Substitutions in a nanobody designed against a protein adenylyltransferase

Target, a protein adenylyltransferase from Thermoactinomycetaceae: MTSKRLVQLMESPILGHFDLLHLQRIHWYLFQDVYEWAGQLRTETISKPPTVFCLPYFLRPQAERIFAELRSERYLTGLDAESFSDRAAYYLAEINMLHPFREGNGRAQREFIRCLGLNTGYEIDWYALDADAMLEAMIESAHRSRAKLVRMIQISLANEKPNAELIRFYRRN

Starting nanobody, numbered sequentially along the chain rather than by an antibody scheme: QVQLVESGGGLVQVGGSLRLSCVVSGSEFRLLKMGWYRQAPGKRREMVADITSRGRTNYAGSVKGRFTISRDNAKKTSYLQMNNVKPEDTGVYYCRLGRSTGYWGQGTQVTVSS

The two are predicted to dock like this:
Amino acid sequence: MTSKRLVQLMESPILGHFDLLHLQRIHWYLFQDVYEWAGQLRTETISKPPTVFCLPYFLRPQAERIFAELRSERYLTGLDAESFSDRAAYYLAEINMLHPFREGNGRAQREFIRCLGLNTGYEIDWYALDADAMLEAMIESAHRSRAKLVRMIQISLANEKPNAELIRFYRRN
Amino acid sequence: QVQLVESGGGLVQVGGSLRLSCVVSGSEFRLLKMGWYRQAPGKRREMVADITSRGRTNYAGSVKGRFTISRDNAKKTSYLQMNNVKPEDTGVYYCRLGRSTGYWGQGTQVTVSS
Repeated sequence: MTSKRLVQLMESPILGHFDLLHLQRIHWYLFQDVYEWAGQLRTETISKPPTVFCLPYFLRPQAERIFAELRSERYLTGLDAESFSDRAAYYLAEINMLHPFREGNGRAQREFIRCLGLNTGYEIDWYALDADAMLEAMIESAHRSRAKLVRMIQISLANEKPNAELIRFYRRN
Repeated sequence: QVQLVESGGGLVQVGGSLRLSCVVSGSEFRLLKMGWYRQAPGKRREMVADITSRGRTNYAGSVKGRFTISRDNAKKTSYLQMNNVKPEDTGVYYCRLGRSTGYWGQGTQVTVSS
């Protein structure tokens, strides 16, 4: 069911304000047939050693910080491909450390960043990337450097310059 | 600049075996998904198999159990072992690095004869 819903989102992405609610709506859509708690913030402490994710008490304050920063950067509009990739990697890594759901964070956060890209005129093709290399890049972004994650996003871009047709596609709804 | 060169195609009898190779140059081979596709005359190009840098595989239902994809990261090469071939396996086989934003080889013909 999740794979089918991902295909549906490629054709009709979820619109929103690029905030926590938008991320929650994406997670709900993807997992509504899998988890009764789809779209809901976790109340449990979670980790994937050696990474310890945001404590539940701090989820909302940290989300507010991350998304306020994204808003202050005009949702990454007006950036060239190199700068977009660098900043998109930053927000993907920050949202990954937030890890707001019990399960399914990876797919929800990648779809959120894909939507952000479409709104800026960049098409990210997550399925072009080697899954093992992507996992490694995400782990490195938590502990060492975002450099590999930036590179993974750069090579995933279908276009070198903002494409107004992608922006119209995303906003048409 | 990325180049993909397929080799190993040819004529094979029904029930026989054939091994295709794809050598990749000038790319970040380990960062992009590696796969094989095929196109029969008059049909759409279809996925056959793909493989991750750690060797996790995925197969089309029509070839599962008969074909095996592998990769050698040091040689930047992917292999498709085709066993127990059937007439419907006839077509041009392409290797692919990436997906919609990736690279294609020029293809190698496989013809299965009775």

All structures and binding outcomes here are computer predictions, not measurements.

Step 1. Proline in place of Glu28, in the nanobody's CDR1, made the modelled interaction much weaker. The glutamate had formed a salt bridge with Arg151 on a target helix, and without it the model could not place the nanobody reliably. Proline has no charge to offer arginine, and its ring also restricts the backbone, so either the lost pairing or a distorted loop could have been responsible. The starting design remained the baseline, the best design so far and the one on which the next substitution was made.

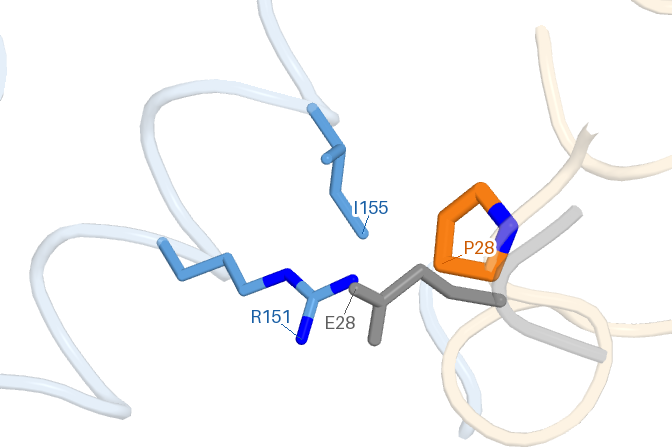
Proline in place of Glu28 near target Arg151 and Ile155, with the old side chain in gray, the new one in orange and the target's residues in blue. Only one of the repeated predictions is pictured each time, with dashes for its possible hydrogen bonds; only those that persist from model to model count as bonds in the text.

Step 2. Threonine in place of Leu32, also in CDR1, was strongly disfavored by the calculation. Leucine had rested against Ala128 and Ile155 of the target, both nonpolar, whereas the variant had no dependable bound arrangement. Threonine is shorter and more polar, and it probably could not cover this hydrophobic patch. Leucine was retained.

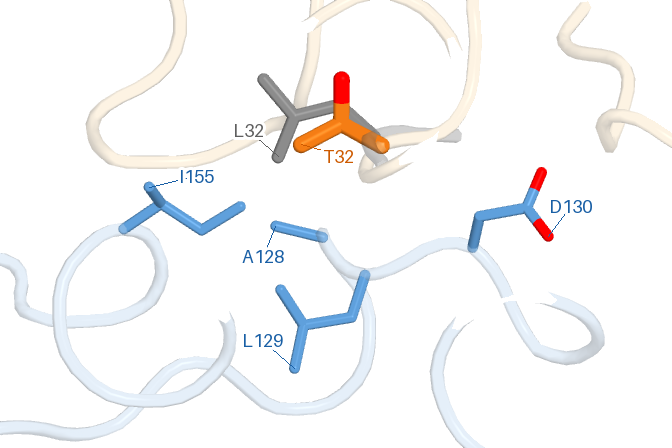
Threonine in place of Leu32, with target Ala128, Leu129, Asp130 and Ile155.

Step 3. Serine in place of Gly98, in CDR3, was predicted to weaken binding greatly. The glycine had only grazed target Ala128, and the serine variant gave no trustworthy complex to inspect. So slight a contact does not explain the loss. Glycine takes up little room and allows backbone angles that other residues resist, and the loop may have depended on either property. The baseline did not change.

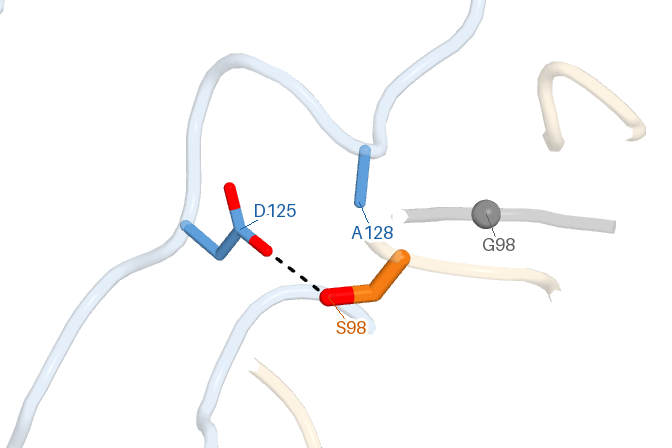
Serine in place of Gly98, with target Asp125 and Ala128.

Step 4. Lysine in place of Leu31 in CDR1, together with aspartate in place of Ser100 in CDR3, made the modelled interaction weaker. Lys31 preserved leucine's backbone-to-backbone hydrogen bond with target Asp130 and its packing against Met152 and Ile155, and it also reached Arg151. Ser100 had hydrogen-bonded to target Asp125 through both backbone and side chain, while Asp100 held no lasting contact. Each substitution brought like charges near one another, lysine by Arg151 and aspartate by Asp125. Repulsion was plausible at either site, but their effects could not be separated, and neither was kept.

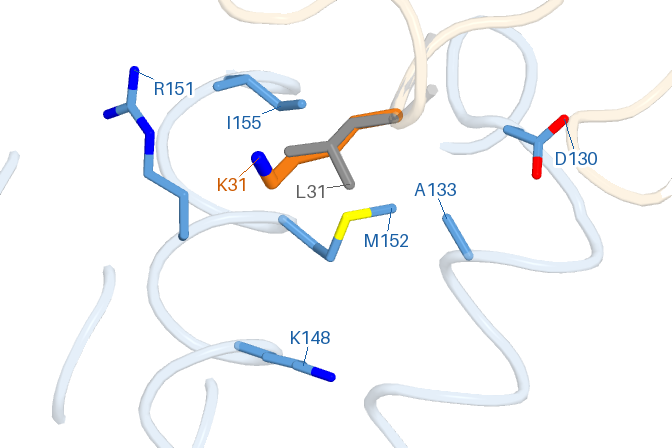
Lysine in place of Leu31, with target residues including Asp130, Arg151, Met152 and Ile155.

Step 5. Phenylalanine in place of Leu31 was predicted to be harmful. Where leucine had bonded to the backbone of target Asp130 and nestled against Met152 and Ile155, the variant's position on the target was uncertain. Both side chains are hydrophobic, so polarity was an unlikely cause. The larger ring may have been hard to accommodate in this particular version of the loop. The starting design stayed as the baseline.

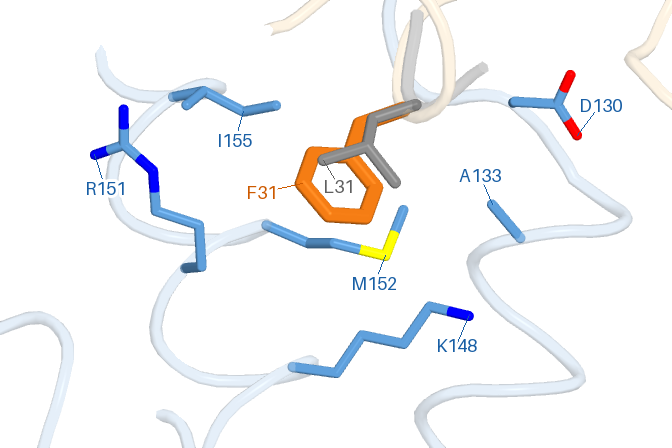
Phenylalanine in place of Leu31, with target residues including Asp130, Met152 and Ile155.

Step 6. Tyrosine in place of Leu32 and arginine in place of Ser100 were together predicted to strengthen binding. Tyr32 still lay against target Ala128 and Ile155, and it added a hydrogen bond to the Ile155 backbone. Arg100 gave up serine's side-chain bond to target Asp125, kept the backbone one, and formed a salt bridge with Glu123. The nanobody's Lys33 also gained packing against target Tyr127 and Leu129. A ring suits a nonpolar patch and a long cation suits an acidic loop, so either substitution could have supplied the gain. Both entered the new baseline.

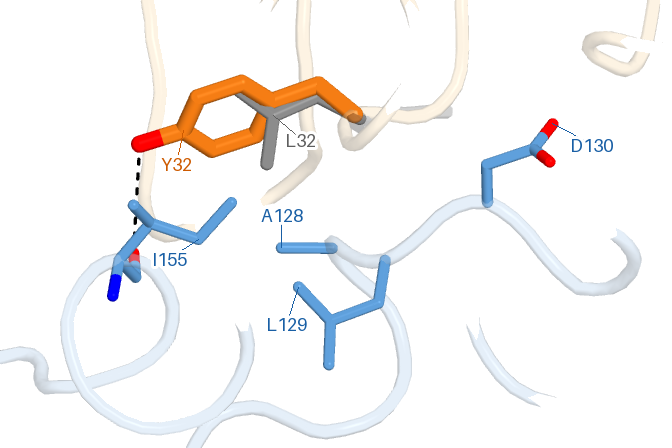
Tyrosine in place of Leu32, with target Ala128, Leu129, Asp130 and Ile155.

Step 7. With serine in place of Arg54, in CDR2, the modelled interaction got weaker. Serine retained arginine's backbone hydrogen bond and packing with target Asp132, and even added a side-chain hydrogen bond to it. Elsewhere, however, the nanobody's Tyr32 lost its bond to the Ile155 backbone, and Lys33 lost its packing on Tyr127 and Leu129. Removing a positive charge near the acidic Asp132 and Glu136 may have cost more than the new bond returned. Arginine stayed.

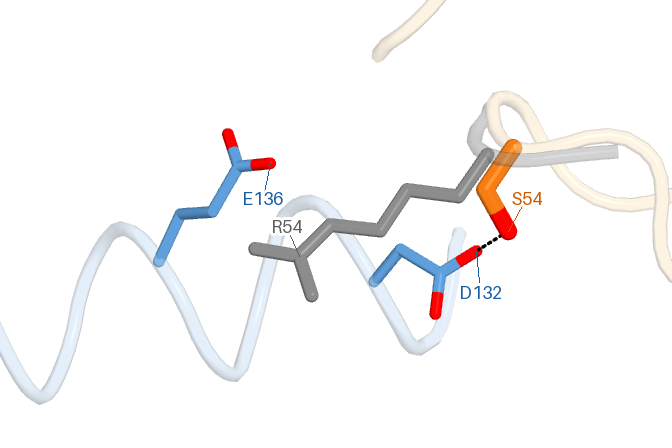
Serine in place of Arg54, with target Asp132 and Glu136.

Step 8. Asparagine in place of Thr101, in CDR3, was predicted to be very harmful. Threonine had hydrogen-bonded to target Asp125 through backbone and side chain, and had packed against Asp125 and Ala158. Asparagine kept only the Ala158 contact, and the Tyr32 and Lys33 contacts lost in step 7 disappeared here too. Although both residues are polar, threonine holds its hydroxyl close to the backbone, a geometry that seemed to suit Asp125 better than the longer amide did. The substitution was discarded.

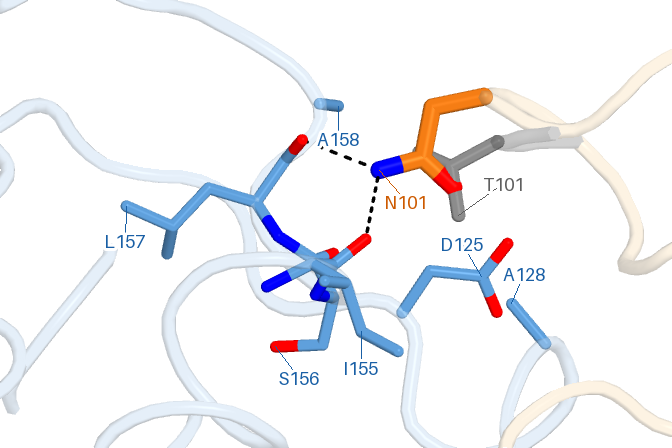
Asparagine in place of Thr101, with target residues including Asp125 and Ala158.

Step 9. Lysine in place of Arg30 in CDR1, combined with threonine in place of Arg100, was disfavored by the calculation. Position 30 only brushed target Asp130 and Ala133, before and after. Thr100 kept the backbone bond to target Asp125 and added a side-chain bond and packing there, but the salt bridge to Glu123 was gone. The nanobody's Arg99 gained a salt bridge with Asp125 and Thr101 a bond to the Ile155 backbone, while the same Tyr32 and Lys33 contacts were lost again. Losing the Glu123 pairing was a plausible cause, though a contribution from Lys30 could not be excluded. Neither substitution was carried forward.

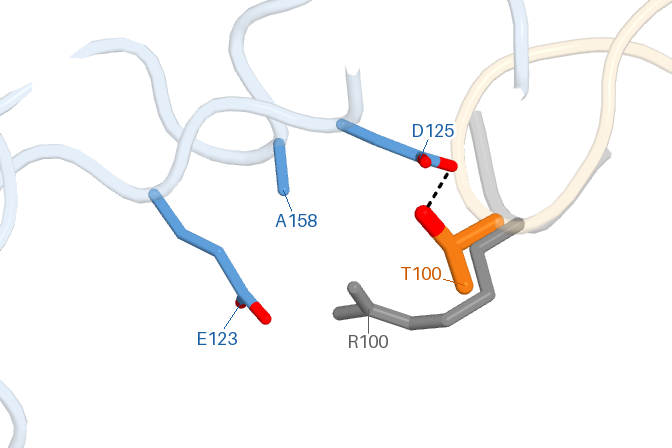
Threonine in place of Arg100, with target Glu123, Asp125 and Ala158.

Step 10. Glycine in place of Arg30 made the modelled interaction stronger. Like arginine, glycine made only marginal contact with target Asp130 and Ala133, so the contacts did not explain the gain. Dropping a long, positively charged side chain may have eased the shape of CDR1 or its approach to the helix bearing target Lys148 and Arg151. Gly30 joined Tyr32 and Arg100 in the baseline.

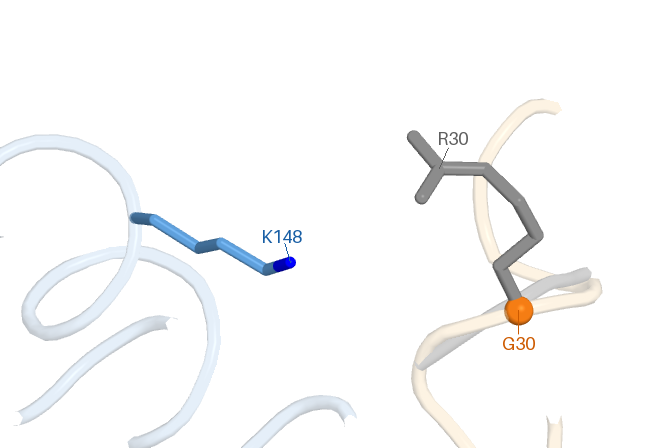
Glycine in place of Arg30, with target Lys148.

Step 11. Serine in place of Gly30 was predicted to be harmless, with no clear benefit either. The faint contacts with target Asp130 and Ala133 were unchanged. This suggested that the preceding gain had owed more to removing arginine than to any flexibility unique to glycine. The baseline kept Gly30.

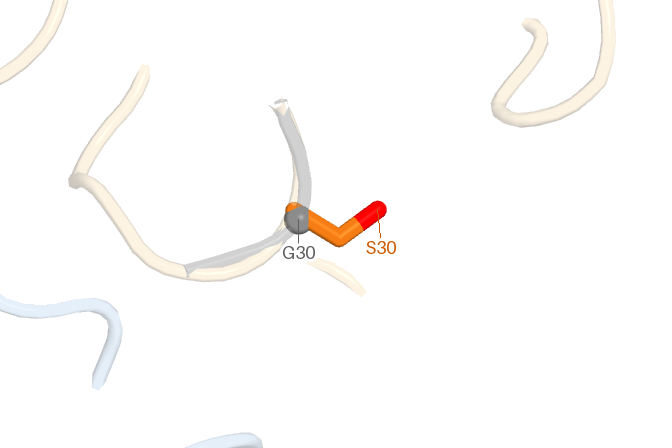
Serine in place of Gly30, with no target residue close enough to be drawn.

Step 12. Threonine in place of Ser27, in CDR1, was favored by the calculation. Serine had hydrogen-bonded to target Arg151, whereas threonine had no persistent contact with the target. The nanobody's Lys33 exchanged its packing on Leu129 for a hydrogen bond to that residue's backbone, and Tyr32 lost both its Ala128 packing and its bond to the Ile155 backbone. These changes gave no clear reason for an improvement, although the branched side chain may have shifted how the loop sat. Thr27 became part of the baseline.

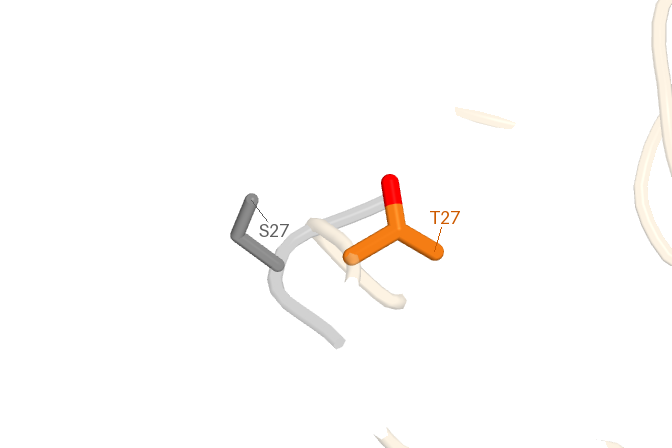
Threonine in place of Ser27, with the old binder laid onto the new pose and no target residue near enough to be drawn.

Step 13. Tyrosine in place of Lys33, in CDR1, made the modelled interaction far weaker. Lysine had hydrogen-bonded to the backbones of target Tyr127 and Leu129, packed against Tyr127 and Ala128, and paired its own backbone with that of Ala128. With tyrosine, the model settled on no convincing complex. A slim, flexible chain ending in an amine can reach backbone carbonyls in a way that a broad ring probably could not. Lysine was retained.

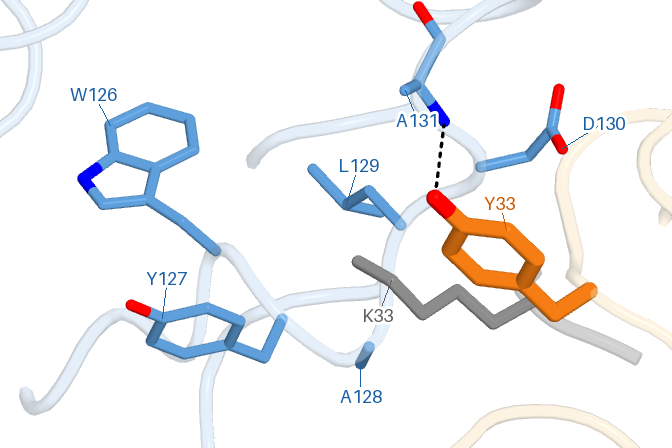
Tyrosine in place of Lys33, with target residues including Tyr127, Ala128 and Leu129.

Step 14. Isoleucine in place of Lys33, along with tyrosine in place of Thr101, was predicted to weaken binding severely. No reliable bound structure emerged. Isoleucine has no side-chain donor to replace lysine's bonds to the target backbone, and tyrosine is much bulkier than the threonine that had bonded to Asp125 and fitted against Ser156 and Ala158. Two well-connected positions had changed at once, so this step could not apportion the loss. The baseline stood.

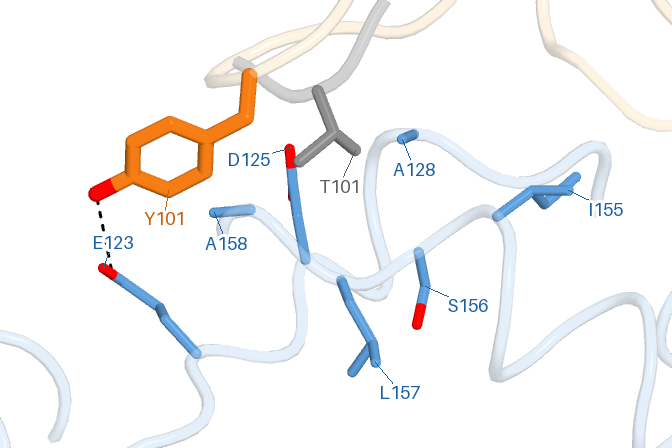
Tyrosine in place of Thr101, with target residues including Asp125, Ser156 and Ala158.

Step 15. Phenylalanine in place of Leu31, now on the updated baseline, left predicted binding about the same. It preserved the backbone bond with target Asp130 and the packing on Met152 and Ile155, and extended to Lys148 and Arg151. The nanobody's Thr101 gained a bond to the Ser156 backbone and lost its Ala158 contact. The same substitution had been disfavored in step 5, so its effect apparently depended on the rest of the nanobody, which had since changed at positions 27, 30, 32 and 100. The wider contact brought no advantage, and leucine stayed.

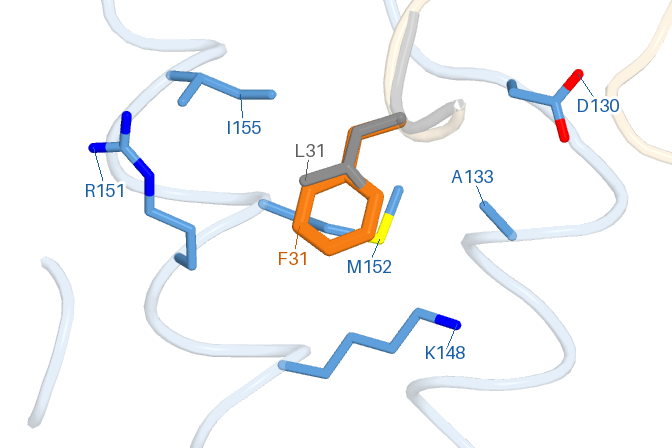
Phenylalanine in place of Leu31, with target residues including Lys148, Arg151, Met152 and Ile155.

Step 16. Tyrosine in place of Arg54 was predicted to weaken binding. The backbone bond and packing with target Asp132 survived, but the salt bridge that arginine made with Glu136 in this baseline became a hydrogen bond. The nanobody's Lys33 also went back to packing on Leu129 instead of bonding to its backbone. With both serine and tyrosine disfavored, this acidic site appeared to prefer a positive charge to a neutral hydroxyl. Arg54 was kept.

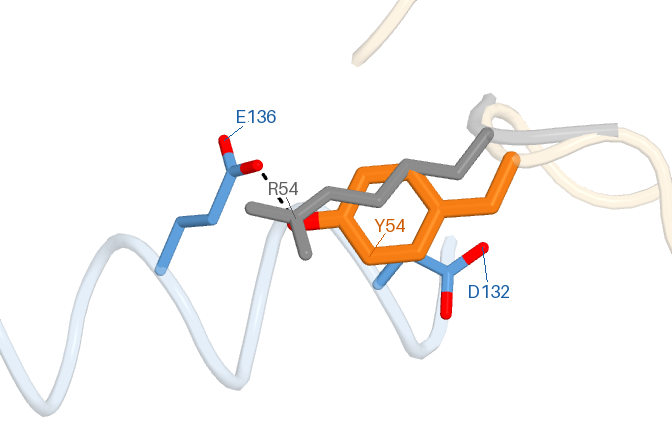
Tyrosine in place of Arg54, with target Asp132 and Glu136.

Step 17. Tyrosine in place of Thr101, this time alone, was heavily disfavored by the calculation. Tyrosine hydrogen-bonded to target Glu123 and packed against Glu123, Asp125 and Ala158, but it lost threonine's hydrogen bonds to Asp125 and its Ser156 contact. The nanobody's Lys33 also lost its bond to the Tyr127 backbone and its packing on Tyr127 and Ala128. As with asparagine, a large loss accompanied the broken Asp125 bonds, which suggested that they helped seat the wider interface. Tyr101 could thus have accounted for step 14 by itself, leaving the effect of Ile33 unknown. Threonine remained.

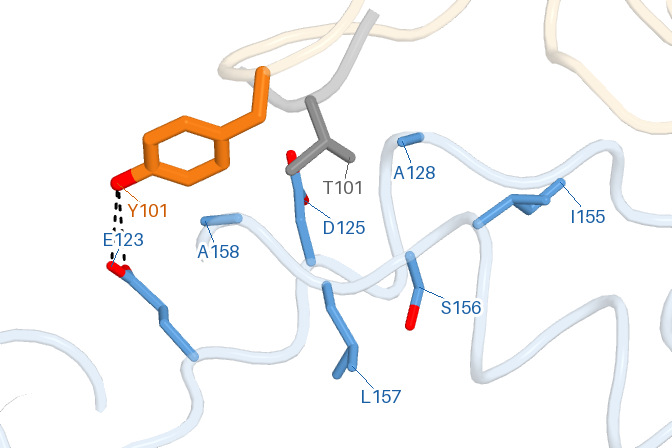
Tyrosine in place of Thr101, with target residues including Glu123, Asp125 and Ala158.

The best design overall was the baseline reached in step 12, carrying Thr27, Gly30, Tyr32 and Arg100. Its interface was modelled with confidence, and its predicted binding was much stronger than that of the starting nanobody.

Final sequence: QVQLVESGGGLVQVGGSLRLSCVVSGTEFGLYKMGWYRQAPGKRREMVADITSRGRTNYAGSVKGRFTISRDNAKKTSYLQMNNVKPEDTGVYYCRLGRRTGYWGQGTQVTVSS

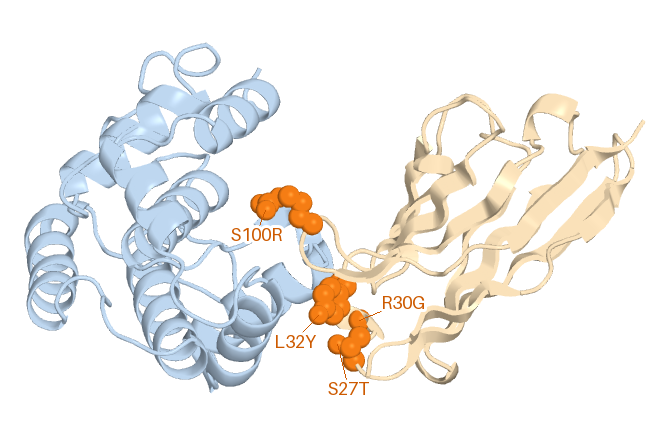
The whole final complex, with the target in pale blue, the binder in pale orange and the side chains that differ from the start as orange spheres.

Against this target, the predictions favor a binder that follows the stretch from Glu123 to Glu136 with hydrogen bonds and complementary charges. In the nanobody, that means Lys33 reaching the backbone of Tyr127 and Leu129, and the compact hydroxyl side chain of Thr101 engaging Asp125. It also means positive charge at position 54, facing Asp132 and Glu136, and probably at position 100, facing Glu123, although that position was never changed alone. The nanobody's Thr52, Ser53 and Arg56 supplied polar contacts to Asp130 and Asp132, and Arg99 lay against Tyr127 and Ala128, but none of these was varied.

On the target's helix from Lys148 to Ser156, the predictions favor glutamate at nanobody position 28 opposite Arg151, and sizeable hydrophobic side chains against Met152 and Ile155: leucine at 31, and tyrosine or leucine at 32. Away from the main contacts, they favor threonine at 27, a small residue at 30 and glycine at 98. They argue against proline at 28, threonine at 32, tyrosine at 33, a neutral serine or tyrosine at 54, serine at 98, and any larger side chain at 101 that gives up the hydrogen bonds to Asp125.